The target is a CAP domain-containing protein from Sporomusa, possibly represented here by a single domain. Its sequence is: MNKDRADNGLTALKSNVQLTKLAEDYAQDMIKRGYFSHYNPEGLSPFQRMNNAGITYKTAGENLAINTSVAAAEKAFMNSSGHRANILNSTYTDVGVGVVRSPGGSVYVVQEFISK

The site centres on a loop running from G34 to P41, flanked by helical residues such as K32, R33, F47 and H83 and by a second loop bearing P103 and G104. The binder is an antibody Fv, which starts as: VH: EVQLQESGPSLVKPSQTLSLTCSVTGDSIAREVSSWIRKFPGNKLEYMGYISFSGITNYHPSLKSRISITRDTSKNQHYLQLSSVTTEDTATYYCANLIRPYWGEGTLVTVSA VL: DIVLTQSPATLSVTPGDSVSLSCRASQSEFLVIHWYQQKSHESPRLLIKYTDELVSGIPSRFSGSGSGTDFTLSINSVETEDFGMYFCQQNSYLPYTFGGGTKLEIK

This is the structural model for those sequences.
Amino acid sequence: MNKDRADNGLTALKSNVQLTKLAEDYAQDMIKRGYFSHYNPEGLSPFQRMNNAGITYKTAGENLAINTSVAAAEKAFMNSSGHRANILNSTYTDVGVGVVRSPGGSVYVVQEFISK
Amino acid sequence: EVQLQESGPSLVKPSQTLSLTCSVTGDSIAREVSSWIRKFPGNKLEYMGYISFSGITNYHPSLKSRISITRDTSKNQHYLQLSSVTTEDTATYYCANLIRPYWGEGTLVTVSA
Amino acid sequence: DIVLTQSPATLSVTPGDSVSLSCRASQSEFLVIHWYQQKSHESPRLLIKYTDELVSGIPSRFSGSGSGTDFTLSINSVETEDFGMYFCQQNSYLPYTFGGGTKLEIK
Repeated sequence: MNKDRADNGLTALKSNVQLTKLAEDYAQDMIKRGYFSHYNPEGLSPFQRMNNAGITYKTAGENLAINTSVAAAEKAFMNSSGHRANILNSTYTDVGVGVVRSPGGSVYVVQEFISK
Repeated sequence: EVQLQESGPSLVKPSQTLSLTCSVTGDSIAREVSSWIRKFPGNKLEYMGYISFSGITNYHPSLKSRISITRDTSKNQHYLQLSSVTTEDTATYYCANLIRPYWGEGTLVTVSA
Repeated sequence: DIVLTQSPATLSVTPGDSVSLSCRASQSEFLVIHWYQQKSHESPRLLIKYTDELVSGIPSRFSGSGSGTDFTLSINSVETEDFGMYFCQQNSYLPYTFGGGTKLEIK
């Protein structure tokens, strides 16, 4: 992620502990409750989940992927225009990454981005 | 290779319960999400619901009062029950995993007096 | 529920033509679209995921694009094997929904 940003002339994102926990908790919930979506079964958006966790921000974004490995997920993100746009967004300052393997062996990757 | 096969009656009378079985080989439903989708005459697809590997279900709100998805991990099967059927429930029913994805072959169920 | 409206309902073309199939969504926030093909008597086949990511093994004549509420599946130089039904699908909101479909048929 930060290597891709550096290659595009962007500053590195700061690893954020609150965003990382949010991302890991969301990946675990998607696996446990069997969904893959930006909105949980209660209908909460990434913004609402960040707000409920007490995370403040000016702007925010989220990437989701299921893949065989973290490296495969990152490659897929960079090959998708919408996901790449979040990774390369010059206004974001902080990131949290959640990586959880499902019982079936798939890797769920959640990336949470904010600008402060 | 993962294979999914739907089975059950092809004809059901109105007001009865439609019951279908999905038999899975080549993967374990104890580790995967199991879903049901149907295709109506006229080629409209409808997501019906799923059961997670941990046994948690989600149902389409329009079906919530009539649908039940259950499973037997020892038989590697999951099941659809749709109660109080009408002719509007006539469709081809698929079991699937929408995450991987993989789909069953589908089975036509006709609801007719 | 997110409504996906596909147009046209039927698209008649000659092999070799290039075509675009439309999918319009009722909401735009965090929405990505997956595209499926379904031929007669077959199960749905995933072509495009996350709006523009071509699935491994799918011919490069297929491509996806779009953002907001407007999404497109493009087929460059339609082949005879491409005739059938095409569905857009979203899993950004529960319940998951499919578009009404576009039938691609020979002119």

The prefixes H: and L: mark the heavy and light chains, and target residues carry no prefix. Numbering is sequential along each chain and follows no antibody scheme. All structures and effects on binding come from computation, and none has been measured.

In the starting design, which is the first running best, the heavy chain meets I31 to G34 and the P103 loop. The light chain covers F36 to P41 and reaches P46, F47, S81 and H83.

The first variant combines I to W at position H:99, N to A at L:91 and Y to I at L:93. It is likely a large setback, and no reliable complex is predicted. H:I99 only grazes F36, I66 and Y108, whereas L:N91 hydrogen-bonds to the F36 backbone and L:Y93 to Y39. Alanine and isoleucine lack polar side chains, and tryptophan demands more room, but the blame cannot be apportioned.

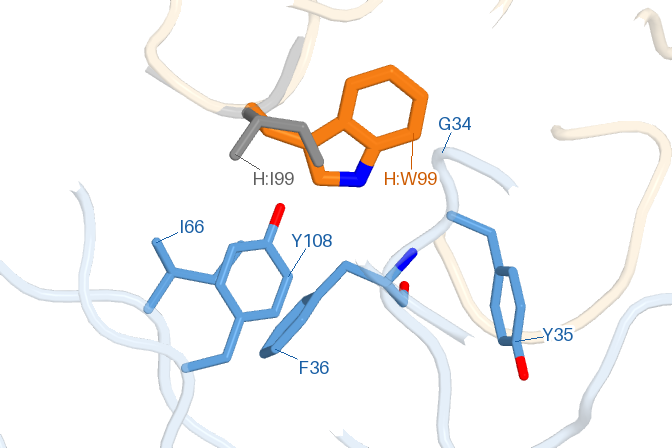
I to W at H:99 is shown near F36, I66 and Y108, with the old side chain gray, the new one orange and target residues blue. Each close-up shows one of several predicted models, with close polar atoms joined by dashes; the text follows the consensus of the predictions, so the two can differ.

Changing Y to F at H:50, F to W at L:30 and S to R at L:92 leaves a far weaker predicted binder, again without a credible placement. Phenylalanine lacks the hydroxyl that H:Y50 offers the R33 backbone. The other changes add bulk where L:F30 rests against H38, Y39, P46 and F47 and where the L:S92 backbone bonds to S37, so crowding may contribute.

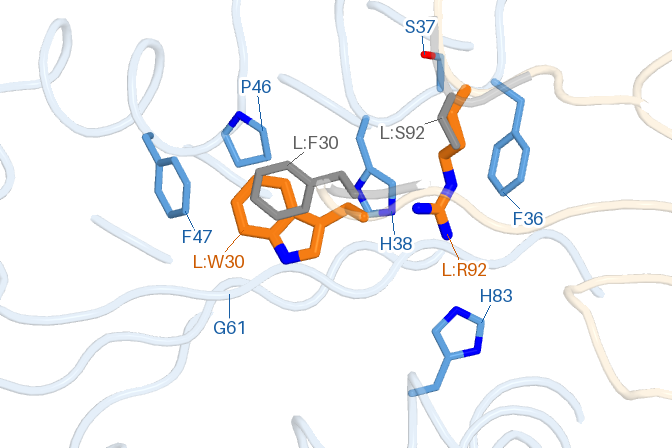
F to W at L:30 and S to R at L:92 appear near S37, H38 and F47, with the variant laid onto the earlier pose.

After R to L at H:31 and Y to K at L:93, the binder is predicted to hold the target much more tightly than the running best does. H:L31, in CDR-H1, lies against P103 and G104, a small nonpolar surface that plausibly suits leucine, although the backbone bond to G104 is lost. L:K93 still leans on Y39 but gives up the tyrosine's hydrogen bonds. H:I99 gains Y35, while contacts with H83 and the backbones of S81 and F36 lapse. The contacts do not explain so large a gain. Both changes are carried forward.

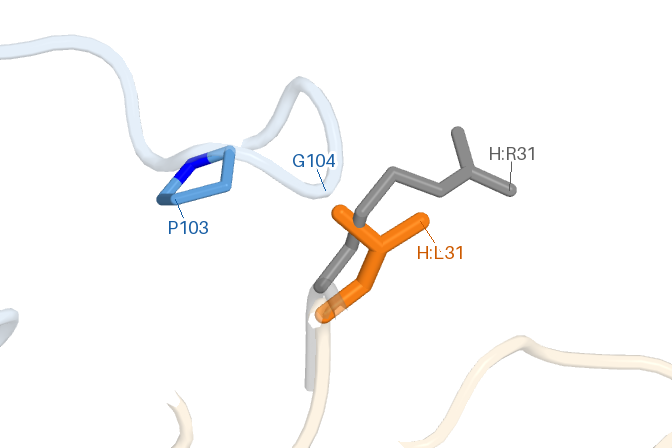
R to L at H:31 is shown beside P103 and G104.

With F to M at H:53 and F to N at L:30, the modelled hold loosens sharply, and no dependable pose remains. H:F53 had covered I31, K32 and P103, and L:F30 the patch from H38 to F47. Neither flexible methionine nor small, polar asparagine offers a flat ring, which may matter at either site.

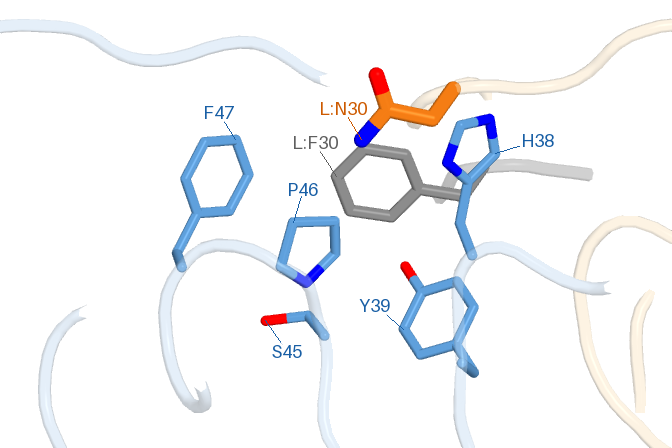
F to N at L:30 is shown with H38, Y39, P46 and F47.

Were the binder to take on N to G at L:91 and L to R at L:94, the predicted result would be a large loss of binding, with the complex left uncertain. In this running best, L:N91 only brushes F36 and S37, while L:L94 sits against P41. Glycine could slacken CDR-L3, and arginine brings charge to a nonpolar contact.

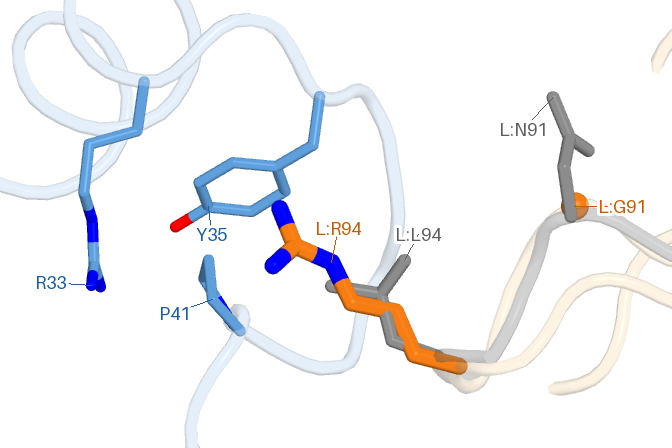
L to R at L:94 and N to G at L:91 are shown with R33, Y35 and P41.

Against the running best, F to Y at L:30 with Y to W at L:50 is predicted to leave binding about unchanged. L:W50, in CDR-L2, keeps the tyrosine's contact with F36. L:Y30 retains only a glancing touch on Y39, and the contacts do not show why surrendering the broad phenylalanine patch costs so little. Neither change is kept.

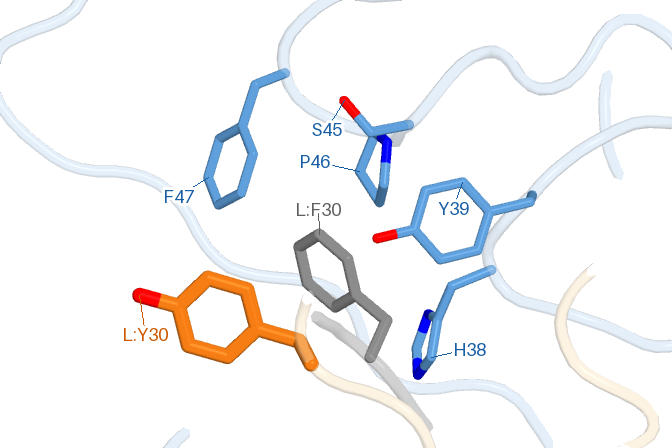
F to Y at L:30 is shown among H38, Y39, P46 and F47.

V to P at H:33, paired with Y to F at L:50, is likely a setback for binding. The new residues meet G34 and F36 just as the old ones do, so the contacts give no explanation. Proline's constraint on the backbone and the missing tyrosine hydroxyl are both possible causes.

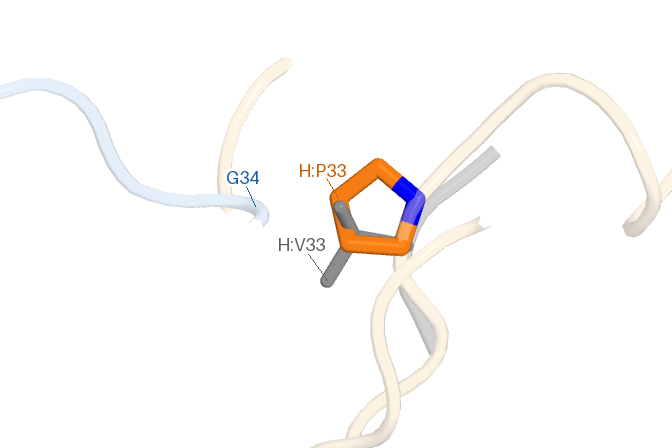
V to P at H:33 is shown next to G34.

Changing V to E at H:33 and Y to R at L:50 leaves a much weaker binder by prediction, with no trustworthy binding arrangement. Charged groups replace the valine against G34 and the ring against F36. Burying either charge without a partner would be expected to cost binding.

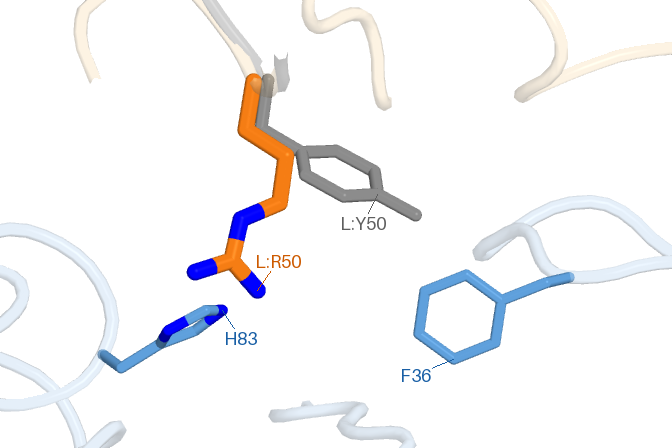
Y to R at L:50 appears near F36 and H83, with the variant laid onto the earlier pose.

After Y to D at L:50 and S to R at L:92, the binder is expected to hold on more loosely than the running best does. L:D50 leaves F36 and scarcely reaches S80. L:R92 keeps its backbone bond to S37, adds a backbone bond with H38 and lies along F36 and H38, while the heavy-chain contacts rearrange. Added contacts thus do not ensure a better prediction, and the loss of the ring at L:50 may outweigh them.

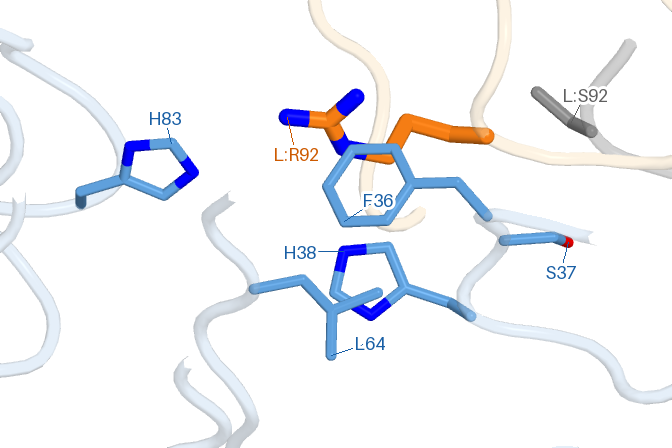
S to R at L:92 is shown with F36, S37, H38 and H83.

With L to W at H:31 and Y to L at L:50, the predicted hold loosens. Tryptophan covers the same P103 and G104 as leucine, whereas L:L50 makes no lasting contact with the target. This again suggests that F36 is best met by a ring, although the tryptophan may share the cost.

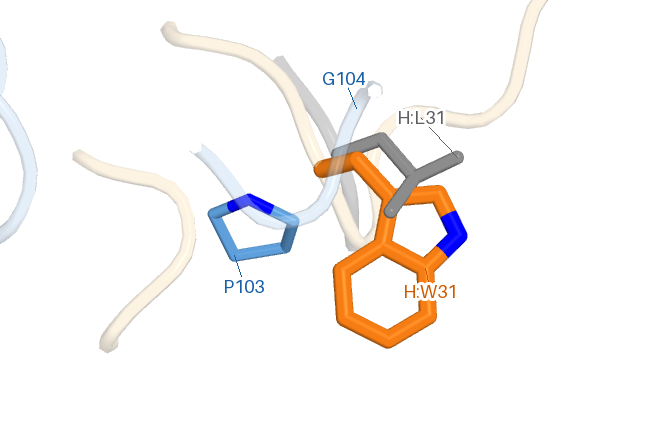
L to W at H:31 is shown beside P103 and G104.

Were the binder to take on S to W at H:52 and S to V at L:92, the computed result would be a large loss of binding. H:S52 bonds to the K32 backbone and touches R33, but the tryptophan lies on G34 and Y35 and the whole pose shifts. H:V33 leaves G34, and H:Y50 and H:S54 lose their bonds to the R33 and K32 backbones. New contacts, including those of L:V92 with H38, do not compensate. The likely inference is that H:52 has no room for a large ring.

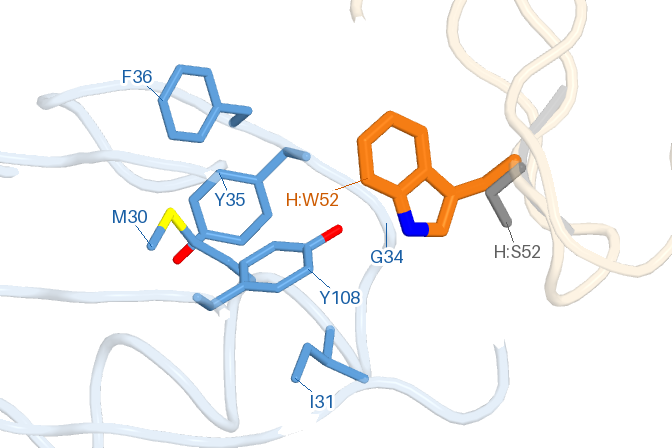
S to W at H:52 appears near I31, G34 and Y35, with the old binder laid onto the new pose.

Against the running best, F to H at H:53 with Y to H at L:50 is predicted to give an equally good binder. H:H53 stays on I31 and P103, trading contact with K32 for a hydrogen bond to the I31 backbone, and L:H50 stays on F36. A smaller, more polar ring appears adequate at both sites, but the running best stands.

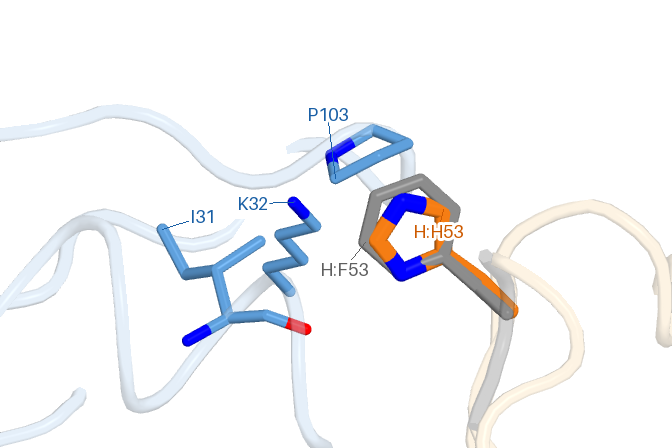
F to H at H:53 is shown with I31, K32 and P103.

The combination of S to A at H:52, I to V at H:56 and T to D at L:51 is likely an improvement in binding. Both CDR-H2 residues still touch R33, although H:A52 loses the bond to the K32 backbone and H:V56 no longer reaches K32. L:51 has no stable target contact before or after. Elsewhere, H:S54 settles against K32, H:Y50 gains Y35 and H:L31 recovers its backbone bond with G104, while L:S92 loses its bond to S37. Smaller side chains may let CDR-H2 seat better, though no change is tested alone. All three are carried forward.

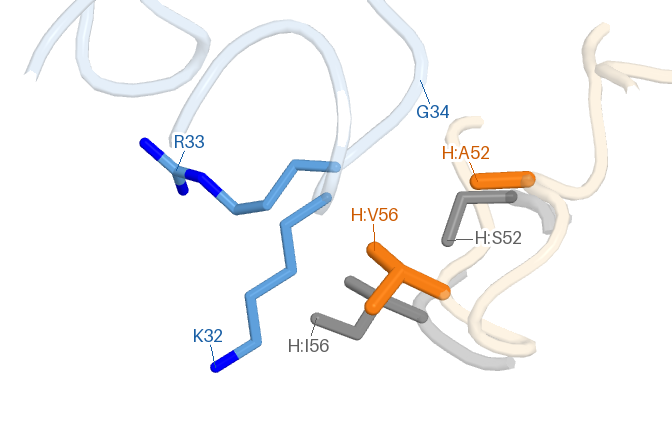
S to A at H:52 and I to V at H:56 are shown with K32, R33 and G34.

Changing I to L at H:99 and V to E at L:32 leaves a stronger predicted binder. In CDR-H3, leucine rests properly on I66, which isoleucine only skimmed. In CDR-L1, glutamate turns a marginal contact with H38 into hydrogen bonds to H38 and H83, and a carboxylate is a natural partner for histidines. Either gain could offset what is lost, namely the contact of H:S54 with the body of K32 and those of L:Y50 with A65 and I66. The pair joins the running best.

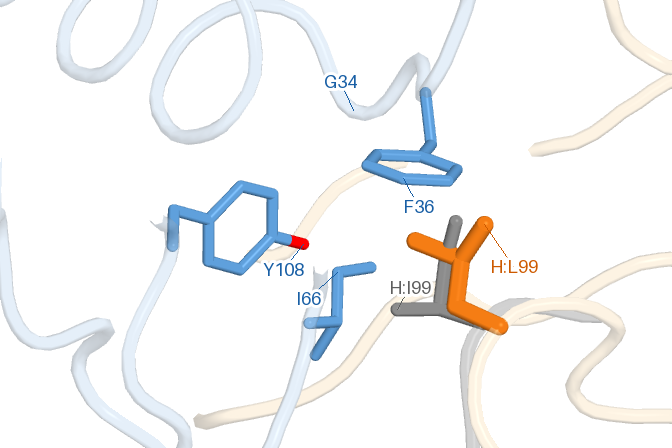
I to L at H:99 is shown with G34, F36, I66 and Y108.

After R to L at H:100 and N to D at L:91, the modelled binder holds the target far more loosely. Leucine cannot reproduce the bond from H:R100 to the G104 backbone. L:N91, which by now bonds to F36 and S37 again, gives way to an aspartate that hardly meets them, plausibly because a carboxylate cannot donate a hydrogen bond as the amide can. H:L31 also loses P103 and G104, and new contacts from H:I29 and H:E32 do not make up the difference.

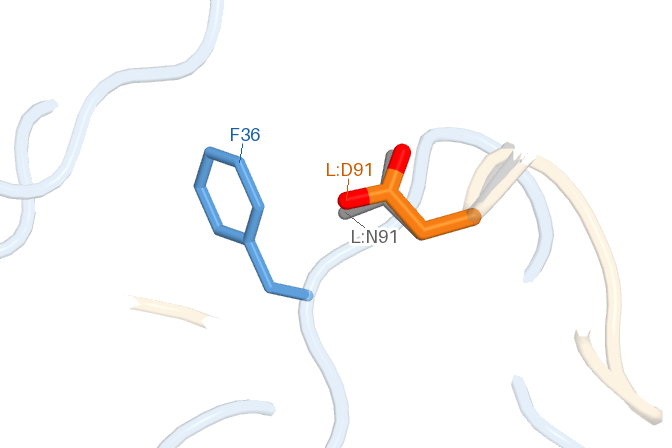
N to D at L:91 is shown beside F36.

With F to Y at H:53 and E to D at L:53, the predicted hold stays about the same. H:Y53 keeps I31 and P103 but not K32, and L:D53 touches N79, which glutamate only approached. H:L99 gains F36 while H:L31 loses its bond with G104. These small exchanges appear to cancel, and neither change is kept.

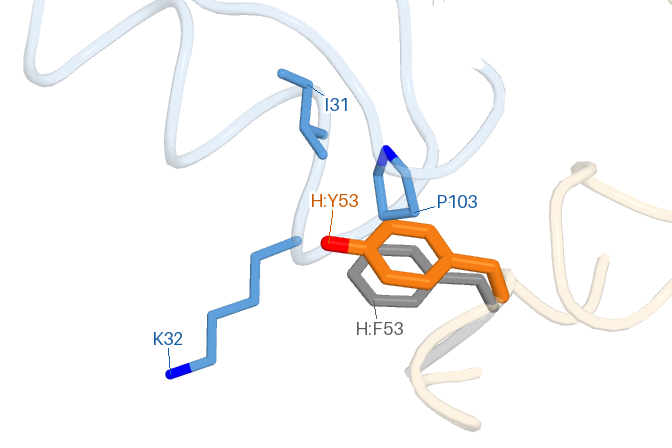
F to Y at H:53 is shown near I31, K32 and P103.

Were the binder to take on F to Y at H:53 together with N to F at H:58, no real change in binding would be expected. Tyrosine here preserves the contacts with I31, K32 and P103, and H:58 makes no steady contact as either residue. The running best is retained.

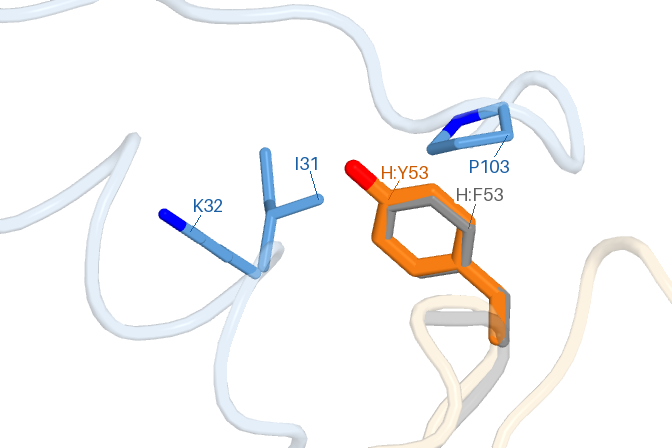
F to Y at H:53 is shown in this variant with I31, K32 and P103.

The best design overall carries H:L31, H:A52, H:V56, H:L99, L:E32, L:D51 and L:K93. It has a confidently modelled interface and is predicted to bind far better than the starting design. Its sequence is: VH: EVQLQESGPSLVKPSQTLSLTCSVTGDSIALEVSSWIRKFPGNKLEYMGYIAFSGVTNYHPSLKSRISITRDTSKNQHYLQLSSVTTEDTATYYCANLLRPYWGEGTLVTVSA VL: DIVLTQSPATLSVTPGDSVSLSCRASQSEFLEIHWYQQKSHESPRLLIKYDDELVSGIPSRFSGSGSGTDFTLSINSVETEDFGMYFCQQNSKLPYTFGGGTKLEIK

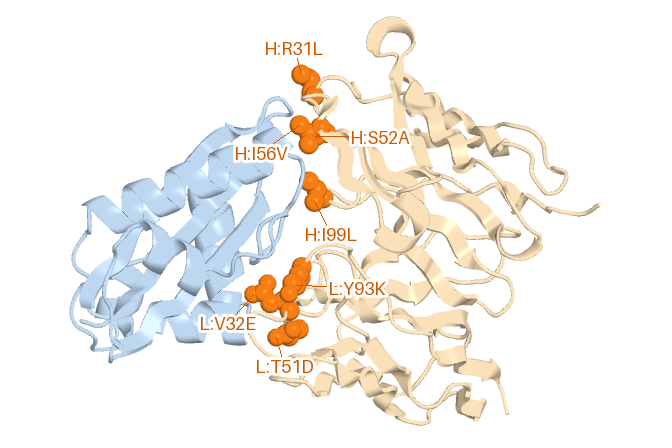
The final complex is shown with the target pale blue, the binder pale orange and the changed side chains as orange spheres.

Because every variant combines changes, the preferences at individual positions remain inferences. On the heavy chain, the predictions favor leucine at H:31 against P103 and at H:99 against I66, a ring (F, Y or H) at H:53 over I31 and P103, and compact side chains at H:33, H:52 and H:56 beside R33 and G34. They also favor keeping H:Y50, H:S54 and H:R100, which bond to the target backbone at R33, K32 and G104.

On the light chain, they favor F or Y at L:30, a ring bearing a polar group (Y, W or H) at L:50 against F36, and glutamate at L:32 to engage H38 and H83. CDR-L3 follows the central loop, with the amide of L:N91 at the F36 backbone, a small serine at L:92, lysine at L:93 against Y39 and leucine at L:94 against P41. The changes to avoid are those that accompany predicted losses: bulk at H:52 or L:92, charge at H:33 or L:94, removal of the rings at L:30, L:50 or H:53, and replacement of L:N91.